A binder for this site on a SufE family protein from Salinimonas has to satisfy mixed chemistry. Helices present positive charges beside greasy side chains, a strand offers a tryptophan, and loops expose an aspartate and backbone groups that need hydrogen-bond partners once water is pushed aside.

The target sequence: MLAGKTLSAPDSTNAIAHNEVAGCQSLVYLWASEASHKTACFQGWSDAKIIRGVLAVLLEKANALTYEQVLTFDFALYLDQIGLSRHLSQSRADGITQVISRLKTLAFTLQ

The starting antibody Fv: VH: QVQLQESGPGLVKPSETLSLTCTVSGFSFNIDYSHWVRQAPGKGLEWLGVILILGITYYNTPFTSRLTISVDTSKNQFSLKLSSVTAADTAVYYCARLQDDEDDHWGQGTLVTVSS VL: EIVLTQSPDFQSVTPKEKVTITCRASQSVFRLLHWYQQKPDQSPKLLIKHISTLESGIPSRFSGSGSGTDFTLTINSLEAEDAATYYCQQDSLDGDTFGQGTKLEIK

In silico complex, binder last:
């Protein structure tokens, strides 16, 4: 589901500093749990509406992939191919790069 | 630096469709994102809906059957269509970008009167 | 739907007074609560975003506080130009909501 559902704010268990993505100008949380032996359930939120929209697109893709696929997938190219990257300021693009890096770290840790 | 400008007919007959355009100018990388808000004379602000990244729309519940919000990215324009209007739809209509990770942006508003 | 209820609906105030306006949400909005000022015949103007972050160019006499469901806008030492209608607004779910507004008049 492409950006069709607003991301829910994290509960107290997940709104913690460990889940905060560093290097973003807005507040960004990203966390994951195991969904199956090869897949995760990735979740995220931001206090910036544009960033929430980009997160929804990234997480929809990541949640359709196995851990191995997440580790190798080019999310930046994906965003460019769907026409999203040309609508991001440099600071937003820098923040999204940090989100992608954290997403891959989460996948690596859970695998 | 982003500027928004509403345009469209100021008078619409009951039962017809109210149609407005919001033109976005200035430097912006988030042209796929805009809210519509209205304000009846002497009343408070009423959120109508939003079009988000990739054209996904959310409408305020009372308007889901009558409201269509769309975007034409080649023209940097957003459109509002509200069908089957009555006198209760008389209001100043604003397009806006609300609380993104940058500054808030509002159009100047345009009054639409629904009258025979 | 999240309902925002402001109090009071109307207040007549004297210059230099401290003014508080409250906003109560029907469910938690986390930190996605914002305050707008609207003067007659003008577009709304964002004063405070994310509960307490003052927008650029807004005088420091304005401040915001609160958490979860209960929020407050404060004007320390009211000025004549602060006569306006004030709205709280939230964007925590798929749709936004505005409070019903609080009109401040100078007396």
């Amino acid at each position: 589901m492409l950006a069709g559902k607003t991301l829910s704010a994290p509960d107290s268990t997940n709104a913690i500093a460990h889940n905060e993505v560093a290097g973003c100008q807005s507040l960004v949380y990203l966390w994951a749990s195991e969904a199956s032996h090869k897949t995760a359930c990735f979740q995220g939120w931001s206090d910036a509406k544009i960033i929430r929209g980009v997160l929804a697109v990234l997480l929809e893709k990541a949640n359709a992939l196995t851990y191995e696929q997440v580790l190798t997938f080019d999310f930046a190219l994906y965003l460019d191919q769907i026409g999203l990257s040309r609508h991001l300021s440099q600071s937003r693009a820098d923040g999204i790069t940090q989100v992608i890096s954290r997403l891959k770290t989460l996948a690596f840790t859970l695998q | 630096q982003v500027q928004l400008q509403e345009s469209g007919p100021g008078l619409v007959k009951p039962s017809e469709t109210l149609s407005l355009t919001c033109t976005v100018s200035g430097f912006s990388f988030n042209i796929d994102y805009s809210h519509w808000v209205r304000q009846a004379p002497g009343k408070g602000l009423e959120w109508l809906g939003v079009i988000l990244i990739l054209g996904i729309t959310y409408y305020n519940t009372p308007f889901t059957s009558r409201l269509t919000i769309s975007v034409d990215t080649s023209k940097n324009q957003f459109s509002l269509k509200l069908s089957s209007v009555t006198a209760a739809d008389t209001a100043v209509y604003y397009c806006a970008r609300l609380q993104d990770d940058e500054d808030d942006h509002w159009g100047q508003g345009t009054l639409v009167t629904v009258s025979s | 739907e999240i309902v925002l209820t402001q109090s009071p609906d109307f207040q007549s105030v004297t210059p230099k007074e401290k003014v508080t306006i409250t906003c109560r949400a029907s469910q938690s909005v986390f930190r996605l609560l914002h305050w707008y000022q609207q003067k007659p015949d003008q577009s709304p103007k964002l004063l405070i975003k994310h509960i307490s972050t003052l927008e650029s160019g807004i005088p420091s006499r304005f401040s915001g506080s609160g958490s979860g469901t209960d929020f407050t806008l404060t004007i320390n030492s009211l000025e004549a130009e602060d006569a306006a209608t004030y709205y709280c607004q939230q964007d925590s779910l798929d749709g936004d909501t505005f409070g019903q507004g609080t009109k401040l008049e100078i007396k």

All structures here are modeled, so read every effect on binding as a prediction rather than a measurement. Each step mutates the parent, the best design so far. Antibody residues are labeled heavy or light and numbered sequentially along each chain; unlabeled residues belong to the target.

## Step 1: heavy 29 and 102

Serine goes in place of heavy Phe29, which rests against His87, Leu88 and Ser89, and tyrosine in place of heavy Glu102, which pairs with Arg92. Against the target, this form is predicted to perform far worse than the parent. No reliable pose emerges, though losing both aromatic packing and a salt bridge is a plausible cause.

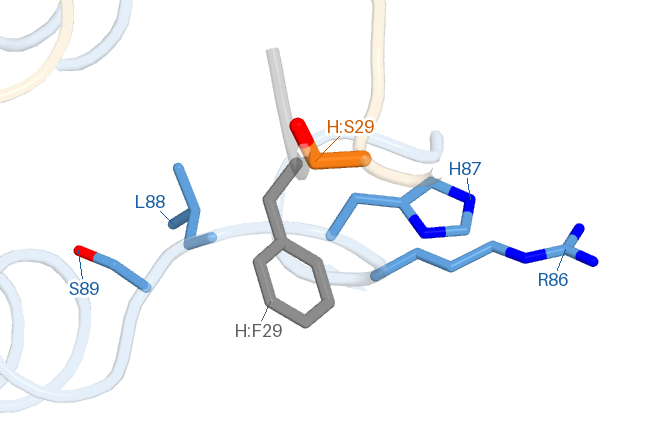
Serine in place of heavy Phe29 near His87, Leu88 and Ser89, with the old side chain gray, the new orange and target residues blue. These views use one predicted model apiece and draw its polar contacts as dashes; the discussion ignores those that don't recur across predictions.

## Step 2: heavy 52 and 100

Methionine goes in place of heavy Leu52, which lacks steady contacts, and glutamate in place of heavy Asp100, which grazes Ala48 through Ile50 and Arg92. Predicted recognition is poorer. Both newcomers meet Ile50, and the glutamate pairs with Arg92, but heavy Glu102 loses that partner and heavy Asp32 releases His87. The longer acid may simply compete with its neighbor.

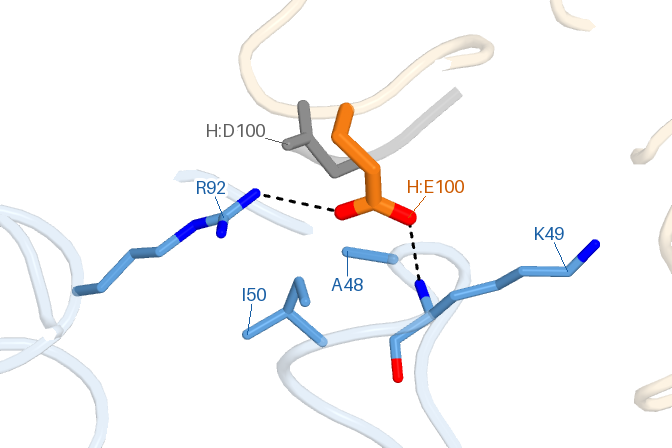
Glutamate in place of heavy Asp100, near Ile50 and Arg92.

## Step 3: heavy 56 and 58

Arginine goes in place of heavy Ile56, which touches Ala3, and valine in place of heavy Tyr58, which hydrogen-bonds to the Gly4 and Lys5 backbone. The thing to know is that this pair strengthens the modeled interaction, so it becomes the parent.

The arginine keeps Ala3 and hydrogen-bonds to Thr6, while the valine makes no lasting contact. Heavy Tyr33 and heavy Asp100 gain bonds to the Lys49 and Ile50 backbone, respectively, and light Asp94 pairs with Arg52. The benefit may come from the whole interface resettling.

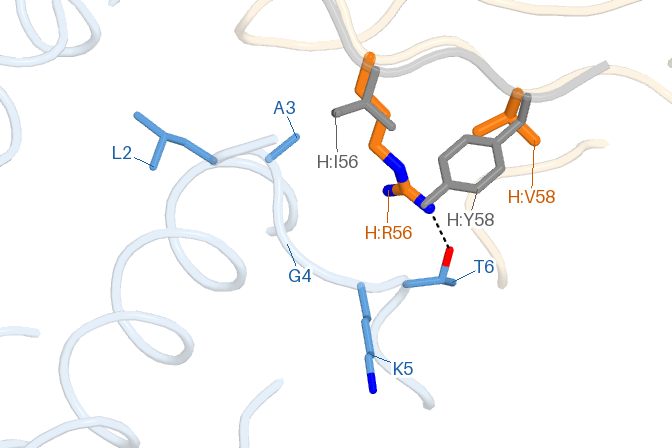
Arginine and valine in place of heavy Ile56 and heavy Tyr58, beside Leu2 through Thr6.

## Step 4: light 91 and 94

This step puts asparagine in place of light Asp91 and glutamate in place of light Asp94, the salt-bridge partners of Lys49 and Arg52, respectively. Predicted affinity is severely compromised. Hydrogen bonds to Arg52 and Thr6 survive, but both salt bridges vanish, suggesting that charge and reach matter here.

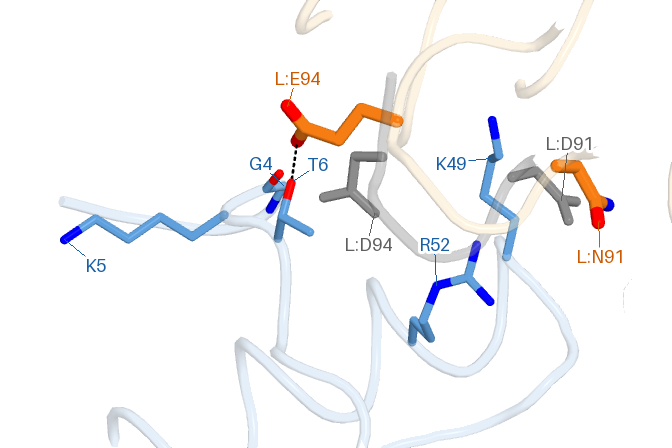
Asparagine and glutamate in place of light Asp91 and light Asp94, near Thr6, Lys49 and Arg52.

## Step 5: heavy 30, light 94

Leucine goes in place of heavy Asn30, which skims His87, and asparagine in place of light Asp94, which holds Thr6 and Arg52. This form performs worse than the parent in the prediction. The leucine settles against His87, but the neutral asparagine forfeits the Arg52 salt bridge, probably the larger effect.

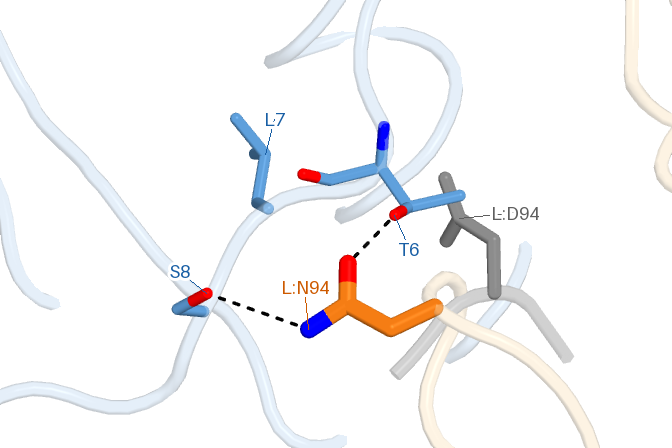
Asparagine in place of light Asp94 near Thr6, with the parent overlaid on the new pose.

## Step 6: light 91

The lone mutation is glutamine in place of light Asp91, the partner of Lys49. Computed recognition is far poorer. There is no dependable pose to inspect, but a longer, uncharged side chain cannot preserve that salt bridge, which likely explains the drop.

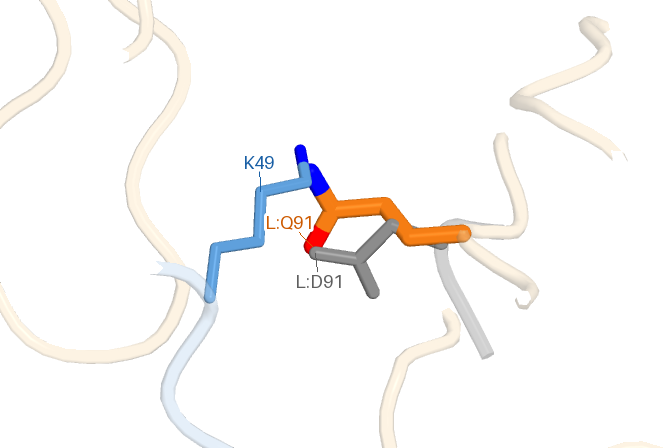
Glutamine in place of light Asp91 near Lys49, overlaid on the parent's pose.

## Step 7: heavy 30, light 32

Leucine in place of heavy Asn30 returns beside His87, now with asparagine in place of light Leu32, which lies against Trp45 and Asp47. Together they strengthen the predicted interaction, and both carry forward.

The leucine again leans on His87. The asparagine retains both contacts and adds a hydrogen bond to the Asp47 backbone, something a hydrocarbon side chain cannot do. Either mutation could contribute.

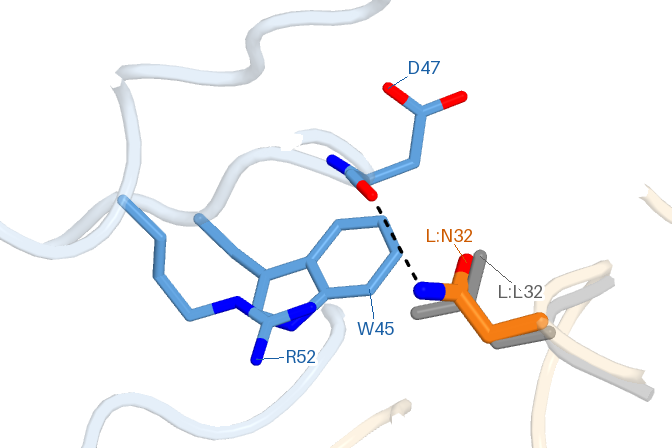
Asparagine in place of light Leu32, near Trp45 and Asp47.

## Step 8: heavy 56, light 32

Lysine goes in place of heavy Arg56, which hydrogen-bonds to Gly4 and Thr6, and isoleucine in place of light Asn32, bonded to Asp47. Expected affinity falls sharply. The lysine only brushes Leu2 and Gly4, and the isoleucine touches Asp47 without bonding. Lost hydrogen bonds at both sites are the likely cost.

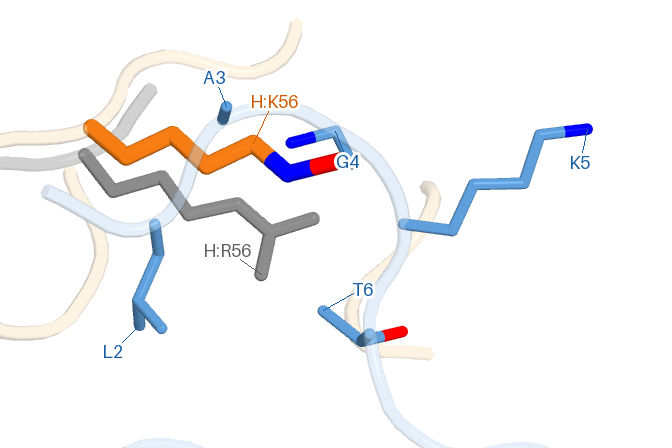
Lysine in place of heavy Arg56, beside Leu2 through Thr6.

## Step 9: heavy 31, light 93

Tyrosine goes in place of both heavy Ile31, which has no stable contact, and light Leu93, which touches Thr6 and bonds to Arg52 through its backbone. The modeled variant performs worse than the parent. The heavy-chain ring reaches Leu84 and His87, and the light-chain ring Ala9. That packing apparently cannot repay the lost bonds to Arg52 and from heavy Arg56 to Thr6.

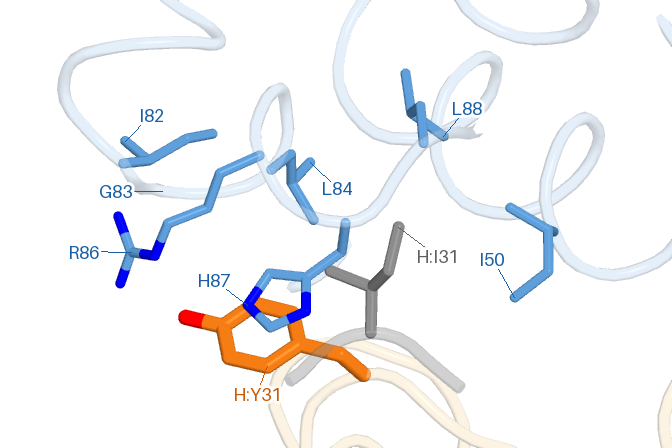
Tyrosine in place of heavy Ile31, near Leu84 and His87.

## Step 10: heavy 56, light 91

Next comes tyrosine in place of both heavy Arg56, which holds Ala3, Gly4 and Thr6, and light Asp91, paired with Lys49. Predicted recognition is much poorer, and the pose is uncertain. Given step 6, removing the aspartate could be explanation enough.

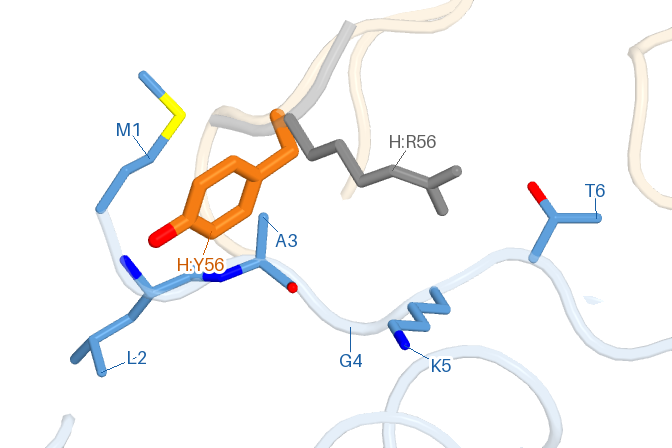
Tyrosine in place of heavy Arg56 near Met1 through Thr6, overlaid on the parent's pose.

## Step 11: heavy 30

Methionine goes in place of heavy Leu30, which sits against His87. This mutation weakens the predicted interaction. Methionine still meets His87, but heavy Asp100 loses its bonds to the Lys49 and Ile50 backbone. The local contact does not explain the result, so the effect may be indirect.

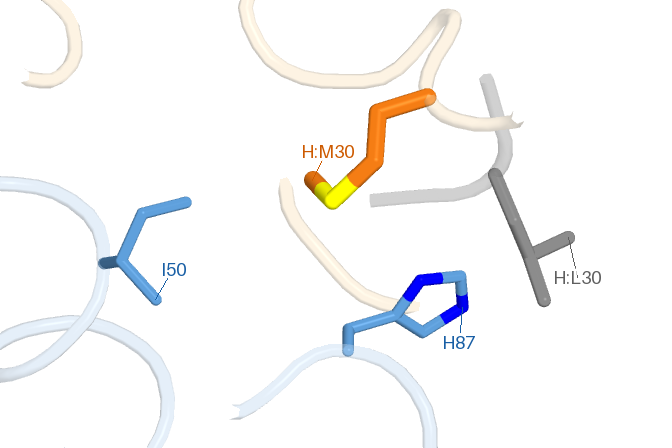
Methionine in place of heavy Leu30 near Ile50 and His87, with the parent overlaid on the new pose.

## Step 12: heavy 101, light 30

Tyrosine goes in place of heavy Asp101, paired with Arg92, and tryptophan in place of light Phe30, nestled among Ala9, Ala15, Leu27, Tyr29 and Trp45. Computed affinity is compromised. The tryptophan keeps that patch and adds Pro10, while the tyrosine hydrogen-bonds to Asp47. Giving up the Arg92 salt bridge may outweigh both gains.

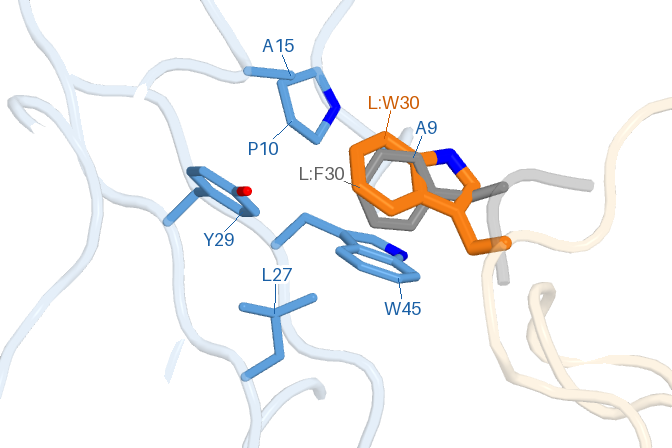
Tryptophan in place of light Phe30, near Pro10, Tyr29 and Trp45.

## Step 13: heavy 33, light 92

Serine goes in place of heavy Tyr33, which covers Lys49 and Ile50, and tyrosine in place of light Ser92, whose backbone bonds to Trp45. This form is expected to perform worse than the parent. The new ring meets Ala9 and Trp45, but the serine keeps only Ile50. Lost hydrogen bonds to Lys49 and Trp45 may be responsible.

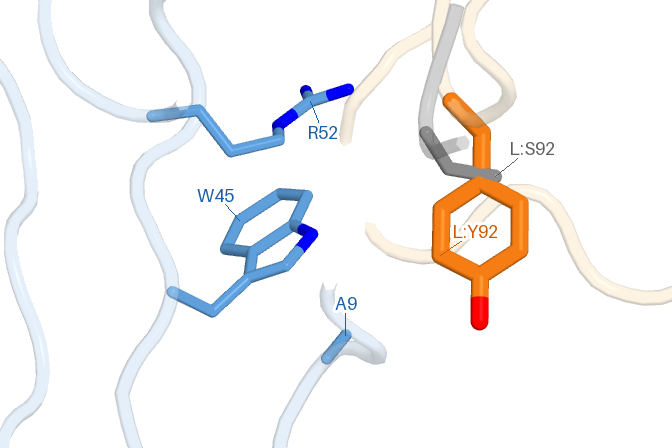
Tyrosine in place of light Ser92, near Ala9, Trp45 and Arg52.

## Step 14: light 30 and 94

Serine goes in place of light Phe30, on the hydrophobic patch around Trp45, and asparagine in place of light Asp94, on Thr6 and Arg52. Modeled recognition is far poorer. Only the Trp45 and Thr6 contacts remain, so the variant probably pays for both an uncovered patch and a missing salt bridge.

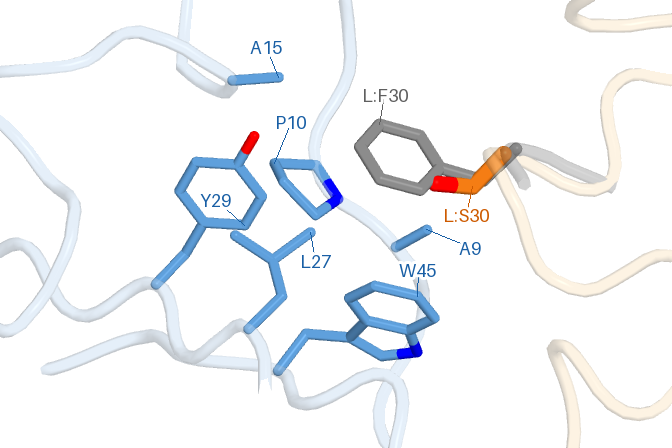
Serine in place of light Phe30, near Ala9, Ala15 and Trp45.

## Step 15: light 93

Glutamate goes in place of light Leu93, which contacts Thr6 and Arg52. The thing to know is that it strengthens the predicted interaction, making this the new parent.

The glutamate lies against Ser8 and hydrogen-bonds to the Ala9 backbone. Elsewhere, two bonds to Thr6 disappear and heavy Arg56 pairs with Glu60. A carboxylate can accept a bond from an exposed backbone NH, which may be why it suits this loop.

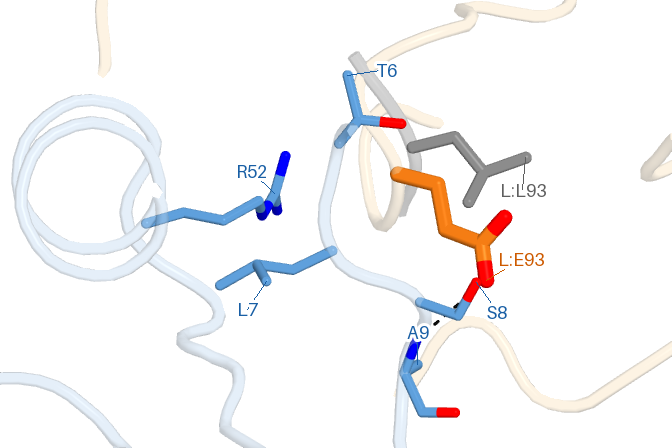
Glutamate in place of light Leu93, near Thr6, Ser8 and Ala9.

## Step 16: heavy 101, light 32

Glycine goes in place of heavy Asp101, the partner of Arg92, and phenylalanine in place of light Asn32, bonded to the Asp47 backbone. Predicted affinity is badly compromised. The model finds no trustworthy pose, perhaps because neither replacement can supply the polar contact it removes.

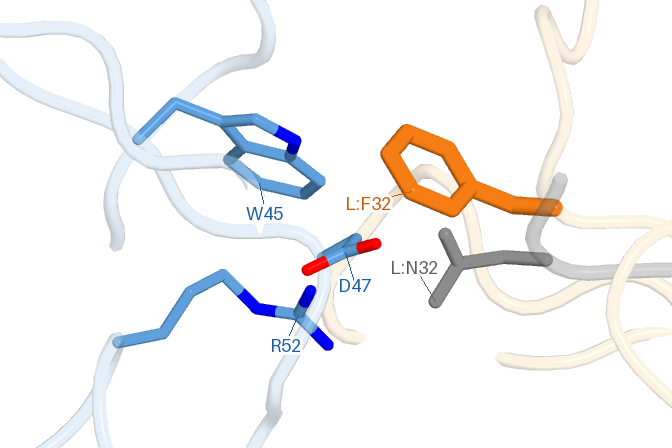
Phenylalanine in place of light Asn32 near Trp45 and Asp47, overlaid on the parent's pose.

## Step 17: heavy 33 and 98

Glycine goes in place of heavy Tyr33 and tyrosine in place of heavy Leu98. Both original residues hydrogen-bond to Lys49, the leucine through its backbone. Against the target, this form is predicted to fare worse than the parent. The glycine loses contact and the new tyrosine scarcely reaches Lys49, suggesting that a ring here cannot stand in for the one removed.

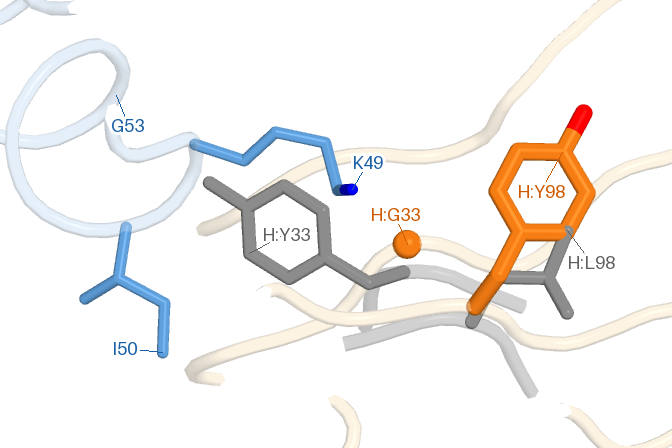
Glycine and tyrosine in place of heavy Tyr33 and heavy Leu98, near Lys49, Ile50 and Gly53.

## What this target wants

The best design comes from step 15 and is predicted to bind far better than the start, with a confidently modeled interface. It carries heavy Leu30, heavy Arg56, heavy Val58, light Asn32 and light Glu93.

Its sequence: VH: QVQLQESGPGLVKPSETLSLTCTVSGFSFLIDYSHWVRQAPGKGLEWLGVILILGRTVYNTPFTSRLTISVDTSKNQFSLKLSSVTAADTAVYYCARLQDDEDDHWGQGTLVTVSS VL: EIVLTQSPDFQSVTPKEKVTITCRASQSVFRNLHWYQQKPDQSPKLLIKHISTLESGIPSRFSGSGSGTDFTLTINSLEAEDAATYYCQQDSEDGDTFGQGTKLEIK

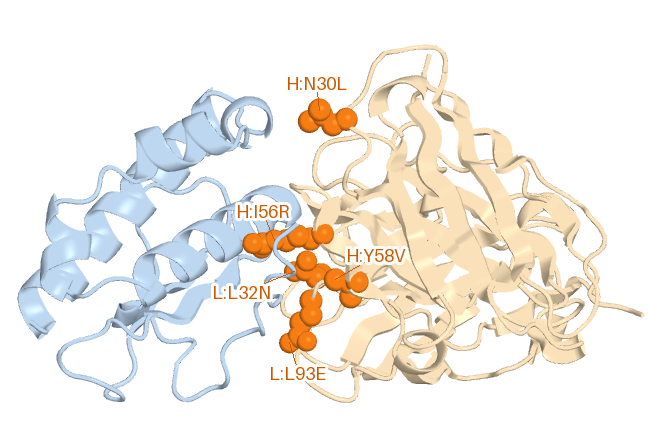
The final complex, with the target pale blue, the binder pale orange and mutated side chains as orange spheres.

The predictions favor acids facing the target's positive charges: light Asp91 at Lys49, light Asp94 at Arg52 and heavy Asp101 at Arg92. The evidence is cleanest for light Asp91, the only one mutated alone. They also favor polar side chains that bond to exposed backbone, as light Glu93, light Asn32 and heavy Asp100 do, and arginine at heavy 56 to reach Gly4 and Glu60.

Around these polar contacts, the preferred packing comes from aromatic rings at light 30, beside Trp45, and heavy 33, over Lys49 and Ile50, plus leucine at heavy 30 against His87. Since most mutations come in pairs, individual credit stays tentative. Still, the models argue against neutralizing or lengthening the interface aspartates, shrinking those two rings, or trading a salt bridge or hydrogen bond for extra bulk.